# Swapping residues in a nanobody against a bacterial cupin

Our target was a bacterial cupin type-2 domain-containing protein.

Target sequence: MQNKFSLAAAQEALKQSGQEFTLLLEHGTLAVELYQPHETVKQTPHEQDEVYVIATGESKFFLSGETSQVRAGDFLFVPAAAEHRFLNFSPDFSTWVLFYGPKGGENGIVKKVAIP

Starting nanobody sequence: QVQLVESGGGSVQAGGSLRLSCAASGQTFQVSLMGWFRQAPGKEREGVAALRRSDGDTYYADSVKGRFTVSLDNAKNTVYLQMNSLKPEDTALYYCAAKLGLMGNFFIPEDINYWGQGTQVTVSA

Predicted starting complex, target first:
């Protein structure tokens, strides 16, 4: 059973297909994709909670009215239905995206640990 | 590459039922959602129903909720649309649709990766 999904292989798959994203793993509610946006950004809130792990490059990131700078290595949590989009992304920008959990997102308070 | 072949369209009187089928073939492993759109004469193509293959969850347009049921036979790689209590307003060309991954939205036609050729459904008063 394959348990490793190479960034390089996923990027090559996107290059060959011309698509902005490619599904790598799907199990129950979990889906894992590599996302490499092109010039056009279509923003539709998703029904599940999602996580981005920036793989390459950098971008601005809009989430629910606030914008931040993000770069490779950063981890982003996006609650279900939240409006978000990547802006001004570098030509080499790519990110893992993970969708998980129930429709409408997990219930309860999001606990965050502040890291300076 | 995915090919979608619809069947089951036809003519029926109002109040009747039809069952559409869509057989998927080719490289279907990245297809996360399958479902149905329709286009009536002079109108834009609209989403009708979708099913997520990994968990069986279903999604419906408000206009068909309670009357239409989408389902999947994984062994045959075939998605169905059971249409009950049909109305003249349901008259349209029905398209099978397949979407790769979860990025985007099934109910936005531009986010659909593969389309069938369509099958006509005509509901007479």

Nothing here was measured at the bench; every structure and binding outcome is a computational prediction.

## Trial 1: D57Y

I'd call D57Y, in the nanobody's CDR2, a predicted loser for binding the target. It traded a small, negatively charged side chain for a large aromatic one. Neither the starting design nor the variant could be placed reliably on the target, so I have no contacts to explain the result. The starting design remained our baseline, the best design so far.

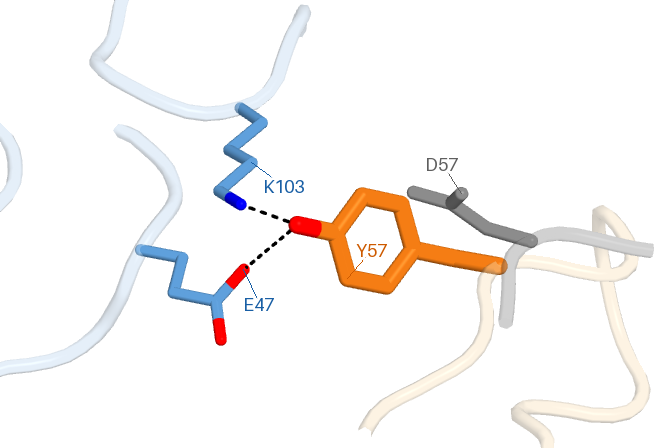
Here is D57Y near target E47 and K103, with the old side chain in gray, the new one in orange and the target's residues in blue. The close-ups each come from a single predicted structure, whose polar contacts are dashed; only those that persist from model to model count as bonds in the text.

## Trial 2: S54D

The predicted outcome of S54D, also in CDR2, was a less stable complex. This swap replaced a neutral hydroxyl with a carboxylate. The added charge may have been unwelcome, but with both poses uncertain, that was only a guess. We kept the serine.

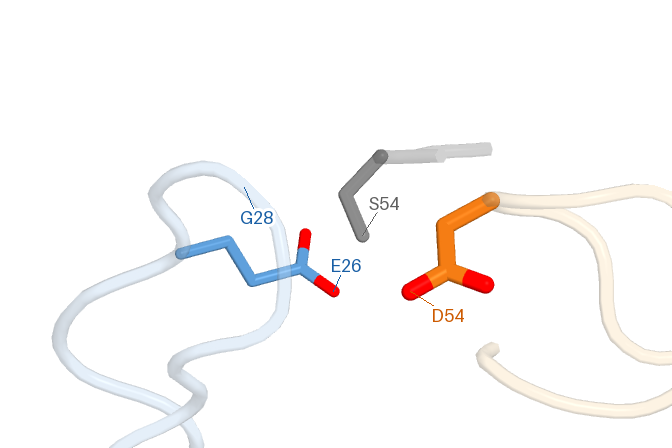
The S54D swap is shown with target E26 and G28.

## Trial 3: S32A

With S32A in place in CDR1, predicted binding was weaker than for the baseline. Alanine is serine without its hydroxyl, so I'd infer that the hydroxyl was useful, although neither model was firm enough to show a partner for it. The swap was dropped.

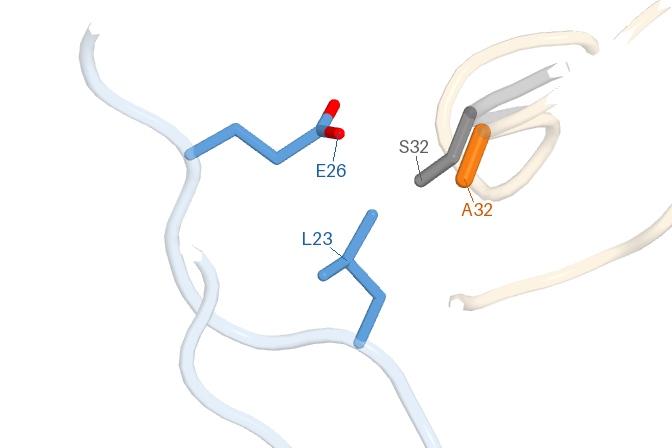
This view shows S32A with target L23 and E26.

## Trial 4: D111I

I'd call the CDR3 swap D111I a loser for computed binding. It removed a negative charge and introduced a branched, hydrophobic side chain. Again there was no dependable pose before or after, so the cause stayed open and the baseline stood.

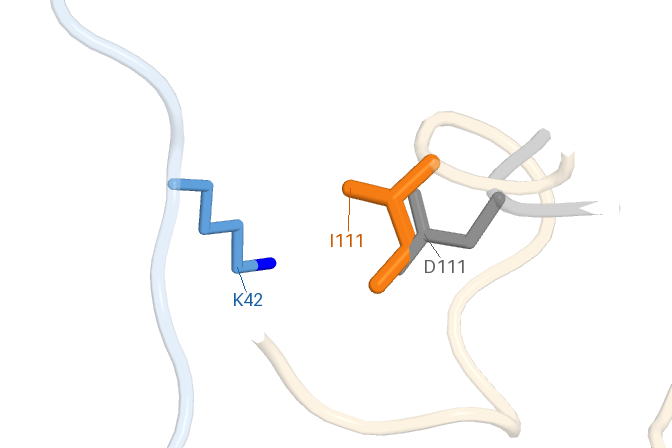
Here D111I is drawn with target K42.

## Trial 5: R52L

The modelled outcome of R52L, back in CDR2, was a destabilized complex. Leucine gave up arginine's positive charge, reach and hydrogen-bond donors. These uncertain structures could not tell us which loss mattered, and the arginine stayed.

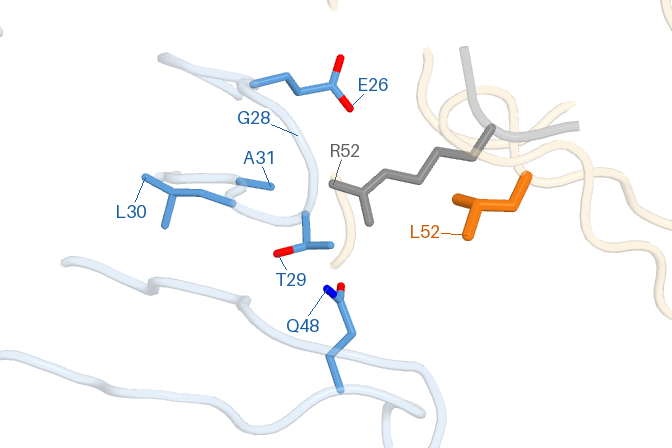
R52L appears with target E26, G28, T29, L30, A31 and Q48.

## Trial 6: D55N

With D55N in place in CDR2, binding was predicted to be stronger than for the baseline. For the first time the nanobody had a credible pose, and in it N55 rested against target G28.

Asparagine has nearly the shape of aspartate, without the charge. Since G28 lies close to the target's acidic E26, one possible reading is that the swap relieved repulsion, though there was no reliable earlier pose to compare. D55N was carried forward in the new baseline.

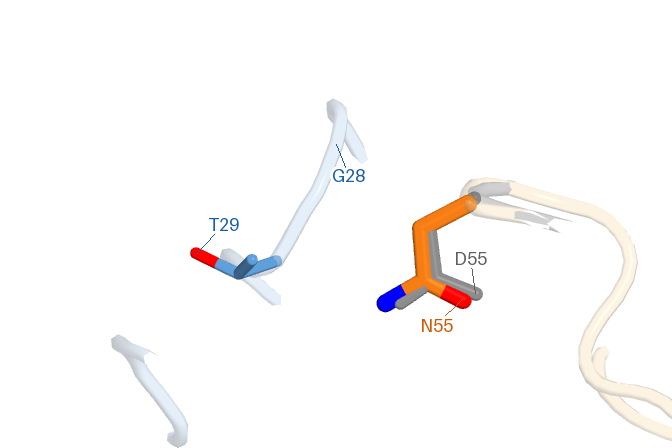
The D55N swap is shown beside target G28 and T29.

## Trial 7: S32H

I'd call S32H, in CDR1, a heavy loser for predicted binding. In the baseline, S32 made a hydrogen bond to E26, on a strand of the target. With histidine there, the pose became unreliable.

Remember that alanine had also fared worse at this position. One replacement lacked a polar group and the other was much bulkier, which suggests that the site suited something both small and able to hydrogen-bond. We kept S32.

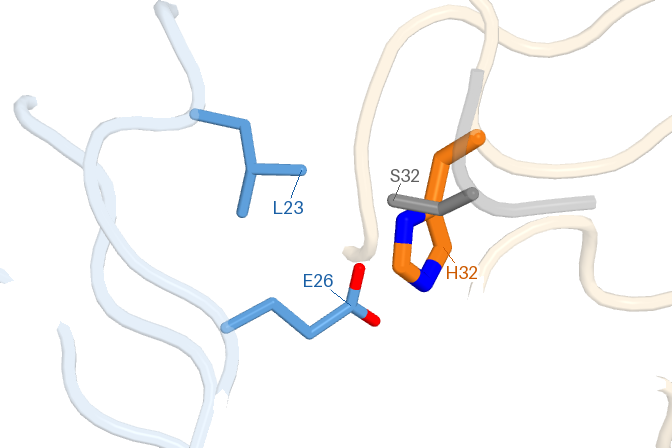
Here is S32H with target L23 and E26.

## Trial 8: L102V

The computed outcome of L102V, in CDR3, was a far less stable complex. The nanobody's L102 had nestled against target A31 and F99 while its backbone hydrogen-bonded to target E33, all strand residues. The variant could not be placed with confidence.

This swap looks conservative on paper, but valine is shorter and branches right beside the backbone. It may have fallen short of that hydrophobic surface or altered the loop's shape. The baseline was unchanged.

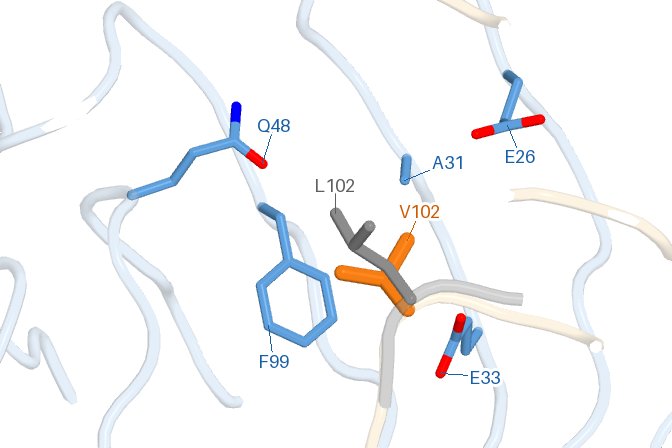
L102V is drawn among target E26, A31, E33, Q48 and F99.

## Trial 9: R52L+G104S

With R52L+G104S in place, in CDR2 and CDR3 respectively, predicted binding was far weaker than for the baseline. Now we could see what R52 had been doing. It formed a salt bridge with target E26, lay against target T29, and hydrogen-bonded to that residue's backbone and to target Q48. The nanobody's G104 only grazed target H46.

The variant had no trustworthy pose. Leucine's side chain cannot make those polar bonds, which fits its earlier result alone, but serine's share of the damage was unknown. Neither swap was kept.

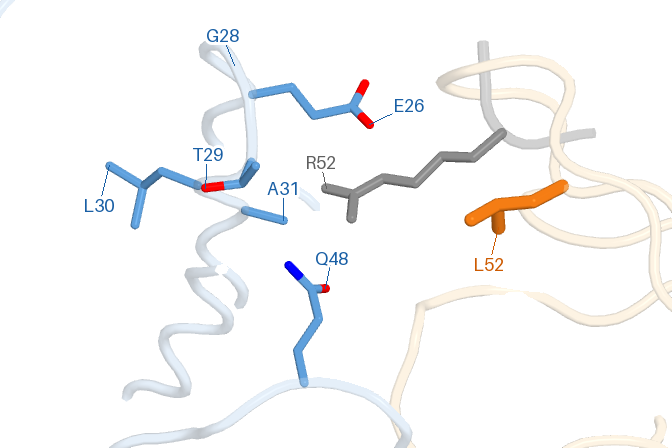
This view shows R52L from the pair, with target E26, G28, T29, L30, A31 and Q48.

## Trial 10: R52K+I108W

I'd call R52K+I108W a loser for predicted binding, and by a wide margin. The baseline's R52 had linked target E26, T29 and Q48, while I108, in CDR3, brushed target T44. After the swaps, no convincing pose emerged.

Lysine kept the charge but lacked arginine's flat guanidinium group, which can donate hydrogen bonds in several directions. Tryptophan, meanwhile, added considerable bulk. Either could have been responsible, and both were discarded.

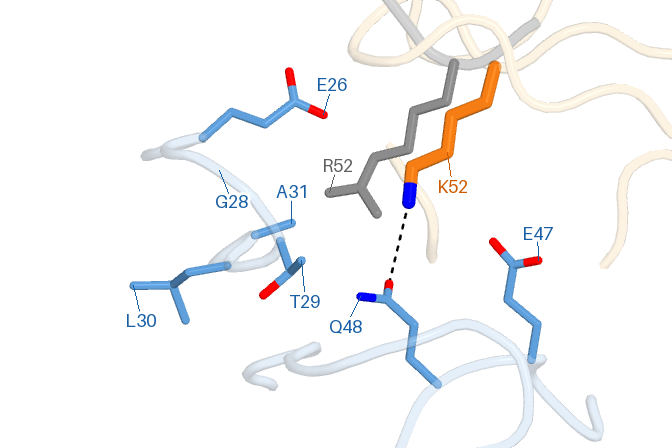
R52K is shown with target residues including E26, T29, E47 and Q48.

## Trial 11: K99F+L102V

The predicted outcome of K99F+L102V, both in CDR3, was a severely destabilized complex. The nanobody's K99 had made only glancing contact with target F21, whereas L102 had engaged target A31, E33 and F99. The variant's placement was uncertain.

Valine alone had already been very costly, so all I can say of the new phenylalanine is that it offered no rescue. The baseline stood.

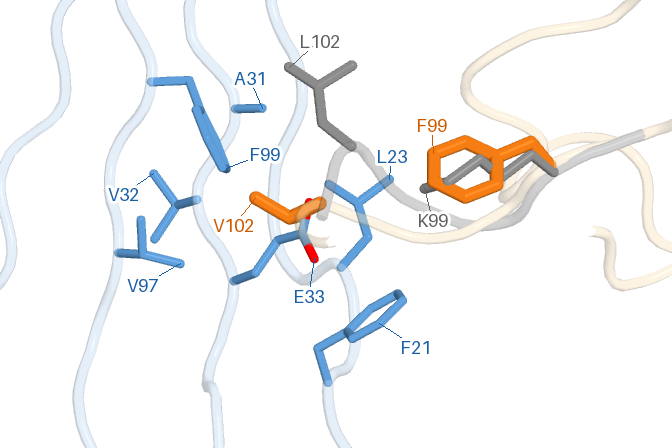
K99F+L102V is laid onto the earlier design's pose, with target F21, L23, A31, V32, E33, V97 and F99.

## Trial 12: G101P

With G101P in place in CDR3, modelled binding was much weaker than for the baseline. G101 had only skimmed target L23 and E33, yet the proline variant had no reliable pose.

Such light contacts hardly explain the loss. Glycine allows backbone angles that proline forbids, so I suspect the swap disturbed the loop that presented the neighboring L102. We kept the glycine.

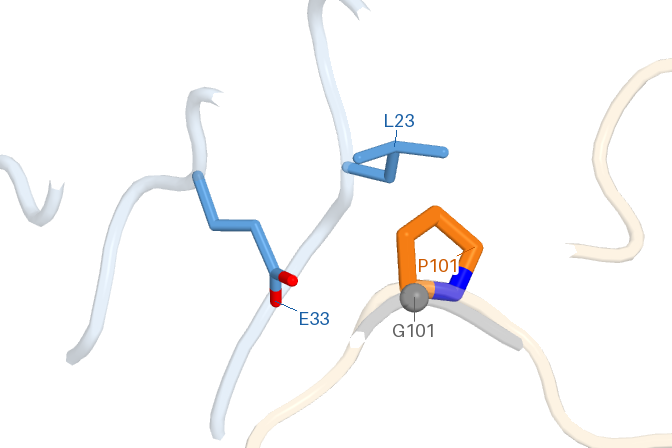
G101P is overlaid on the earlier design's pose, beside target L23 and E33.

## Trial 13: L102M+N113H

I'd call the CDR3 pair L102M+N113H a predicted winner for binding the target. M102 preserved the packing against target A31 and F99 and the backbone hydrogen bond to E33, and its backbone gained a bond to target H46. Where N113 had lightly touched target Q19, H113 brushed both Q19 and F21. Elsewhere, the nanobody's M103 lost its backbone hydrogen bond to target E33.

Methionine is long and flexible, and may have offered the reach that valine lacked. Still, neither swap was tested alone, so the credit belongs to the pair. Both entered the baseline.

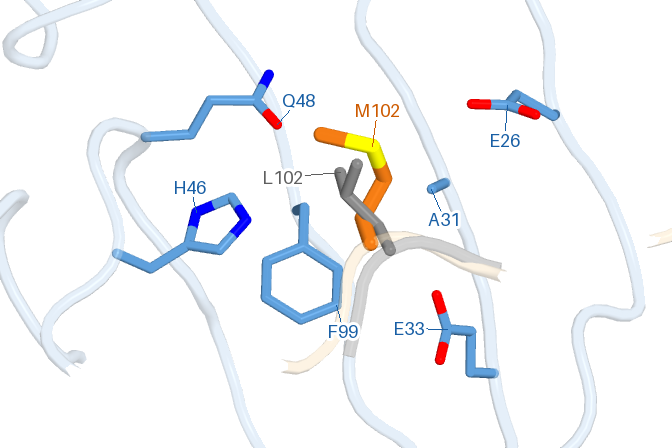
Here is L102M with target E26, A31, E33, H46, Q48 and F99.

## Trial 14: F29Y

The computed outcome of F29Y, in CDR1, was a much less stable complex. F29 had been in slight contact with target L23, and with tyrosine the nanobody could no longer be positioned reliably.

The only addition was a hydroxyl. Perhaps it was poorly accommodated in hydrophobic surroundings, at the interface or within the nanobody, but that faint contact doesn't settle the matter. Phenylalanine stayed.

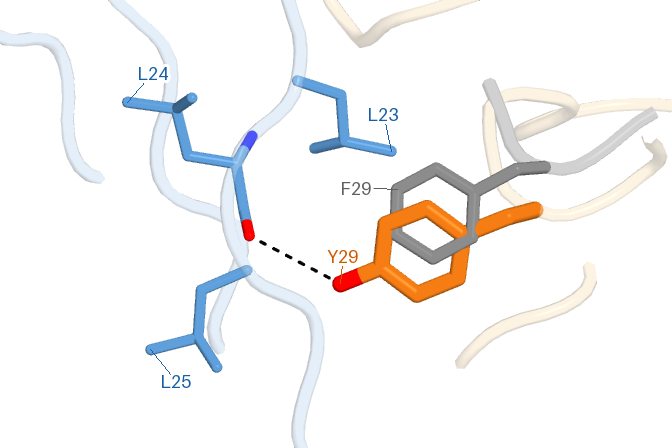
F29Y appears alongside target L23, L24 and L25.

## Trial 15: L100N

With L100N in place in CDR3, predicted binding was stronger than for the baseline. Leucine and asparagine each just grazed target F21, so the contacts did not explain the gain. A smaller, polar side chain may have suited a position with so little packing against the target, or favored a useful loop shape. L100N joined the baseline.

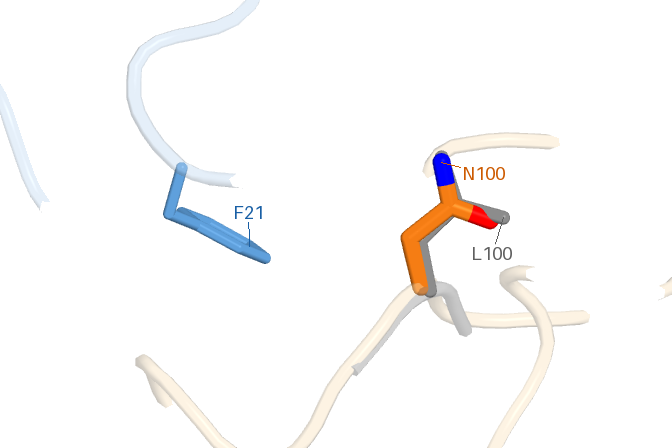
The L100N swap is shown with target F21.

## Trial 16: S32F+M102V

I'd call S32F+M102V, spanning CDR1 and CDR3, a big loser for predicted binding. This time the variant had a pose we could read. F32 leaned on target E26, but serine's hydrogen bond was gone. V102 kept the backbone bond to target E33 and packed against E33 and F99, but no longer reached A31.

The changes spread. The nanobody's S54 lost its hydrogen bond to the backbone of target G28, N55 came away from G28, and H113 came away from target F21. New contacts did not compensate: nanobody Q30 met target T22, and nanobody Y59 hydrogen-bonded to target E47. Both swaps echoed earlier losses at their positions, but I can't divide the blame. Neither was kept.

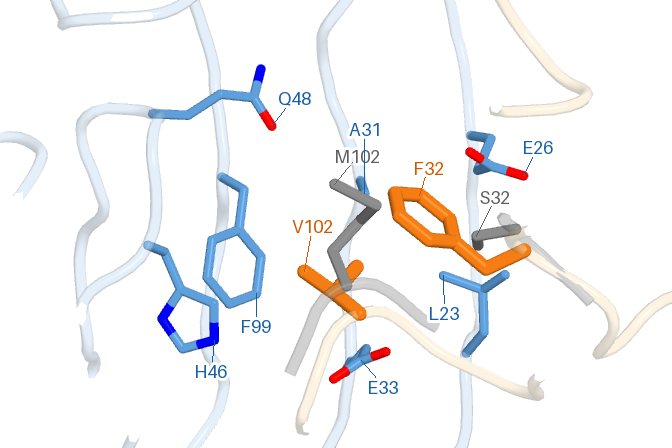
S32F+M102V is drawn with target L23, E26, A31, E33, H46, Q48 and F99.

## The final design

The best design carried D55N+L100N+L102M+N113H. It was predicted to bind far better than the starting nanobody, with moderate confidence in the modelled interface.

Final nanobody sequence: QVQLVESGGGSVQAGGSLRLSCAASGQTFQVSLMGWFRQAPGKEREGVAALRRSNGDTYYADSVKGRFTVSLDNAKNTVYLQMNSLKPEDTALYYCAAKNGMMGNFFIPEDIHYWGQGTQVTVSA

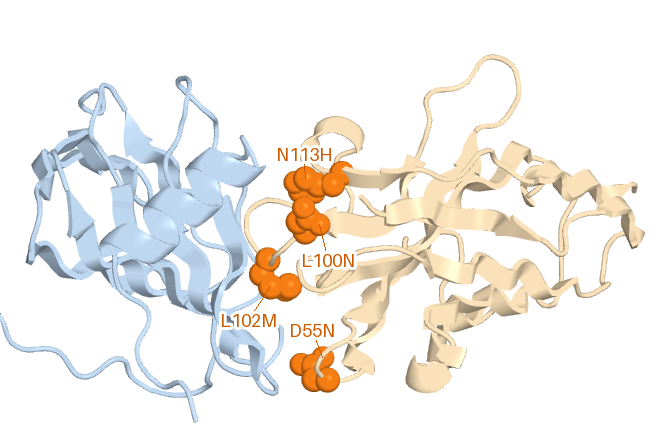
The whole final complex is shown with the target in pale blue, the nanobody in pale orange and the side chains that differ from the start as orange spheres.

## What this target wants from a binder

So what should you take away? First, the predictions favored polar partners around target E26. The nanobody's R52 supplied a salt bridge and also reached target T29 and Q48, while S32 and S54 hydrogen-bonded to E26 with small side chains. Against target G28, neutral N55 was preferred to aspartate.

Second, they favored long hydrophobic side chains against the target's strands. The nanobody's M102 covered target A31 and F99, and M103, which was never varied, lay against target F21, Y35, V97 and F99. In the final model, backbone hydrogen bonds secured this loop, from M102 to target E33 and from G104, now in place of M102, to target H46.

Around that core, nanobody F29 and Q30 met target L23, CDR2 residues 57 to 59 met target K103, and nanobody I108 and H113 met target T44 and F21, respectively. At nanobody position 100, asparagine was favored over leucine.

Finally, the predictions argued against removing the hydroxyl or adding bulk at nanobody position 32, giving up arginine at 52, adding an acid at 54, or shortening 102 to valine. They also disfavored proline at 101, tyrosine at 29 or 57, and isoleucine at 111. And as F29 and G101 showed, a residue that made little contact with the target was not necessarily free to change.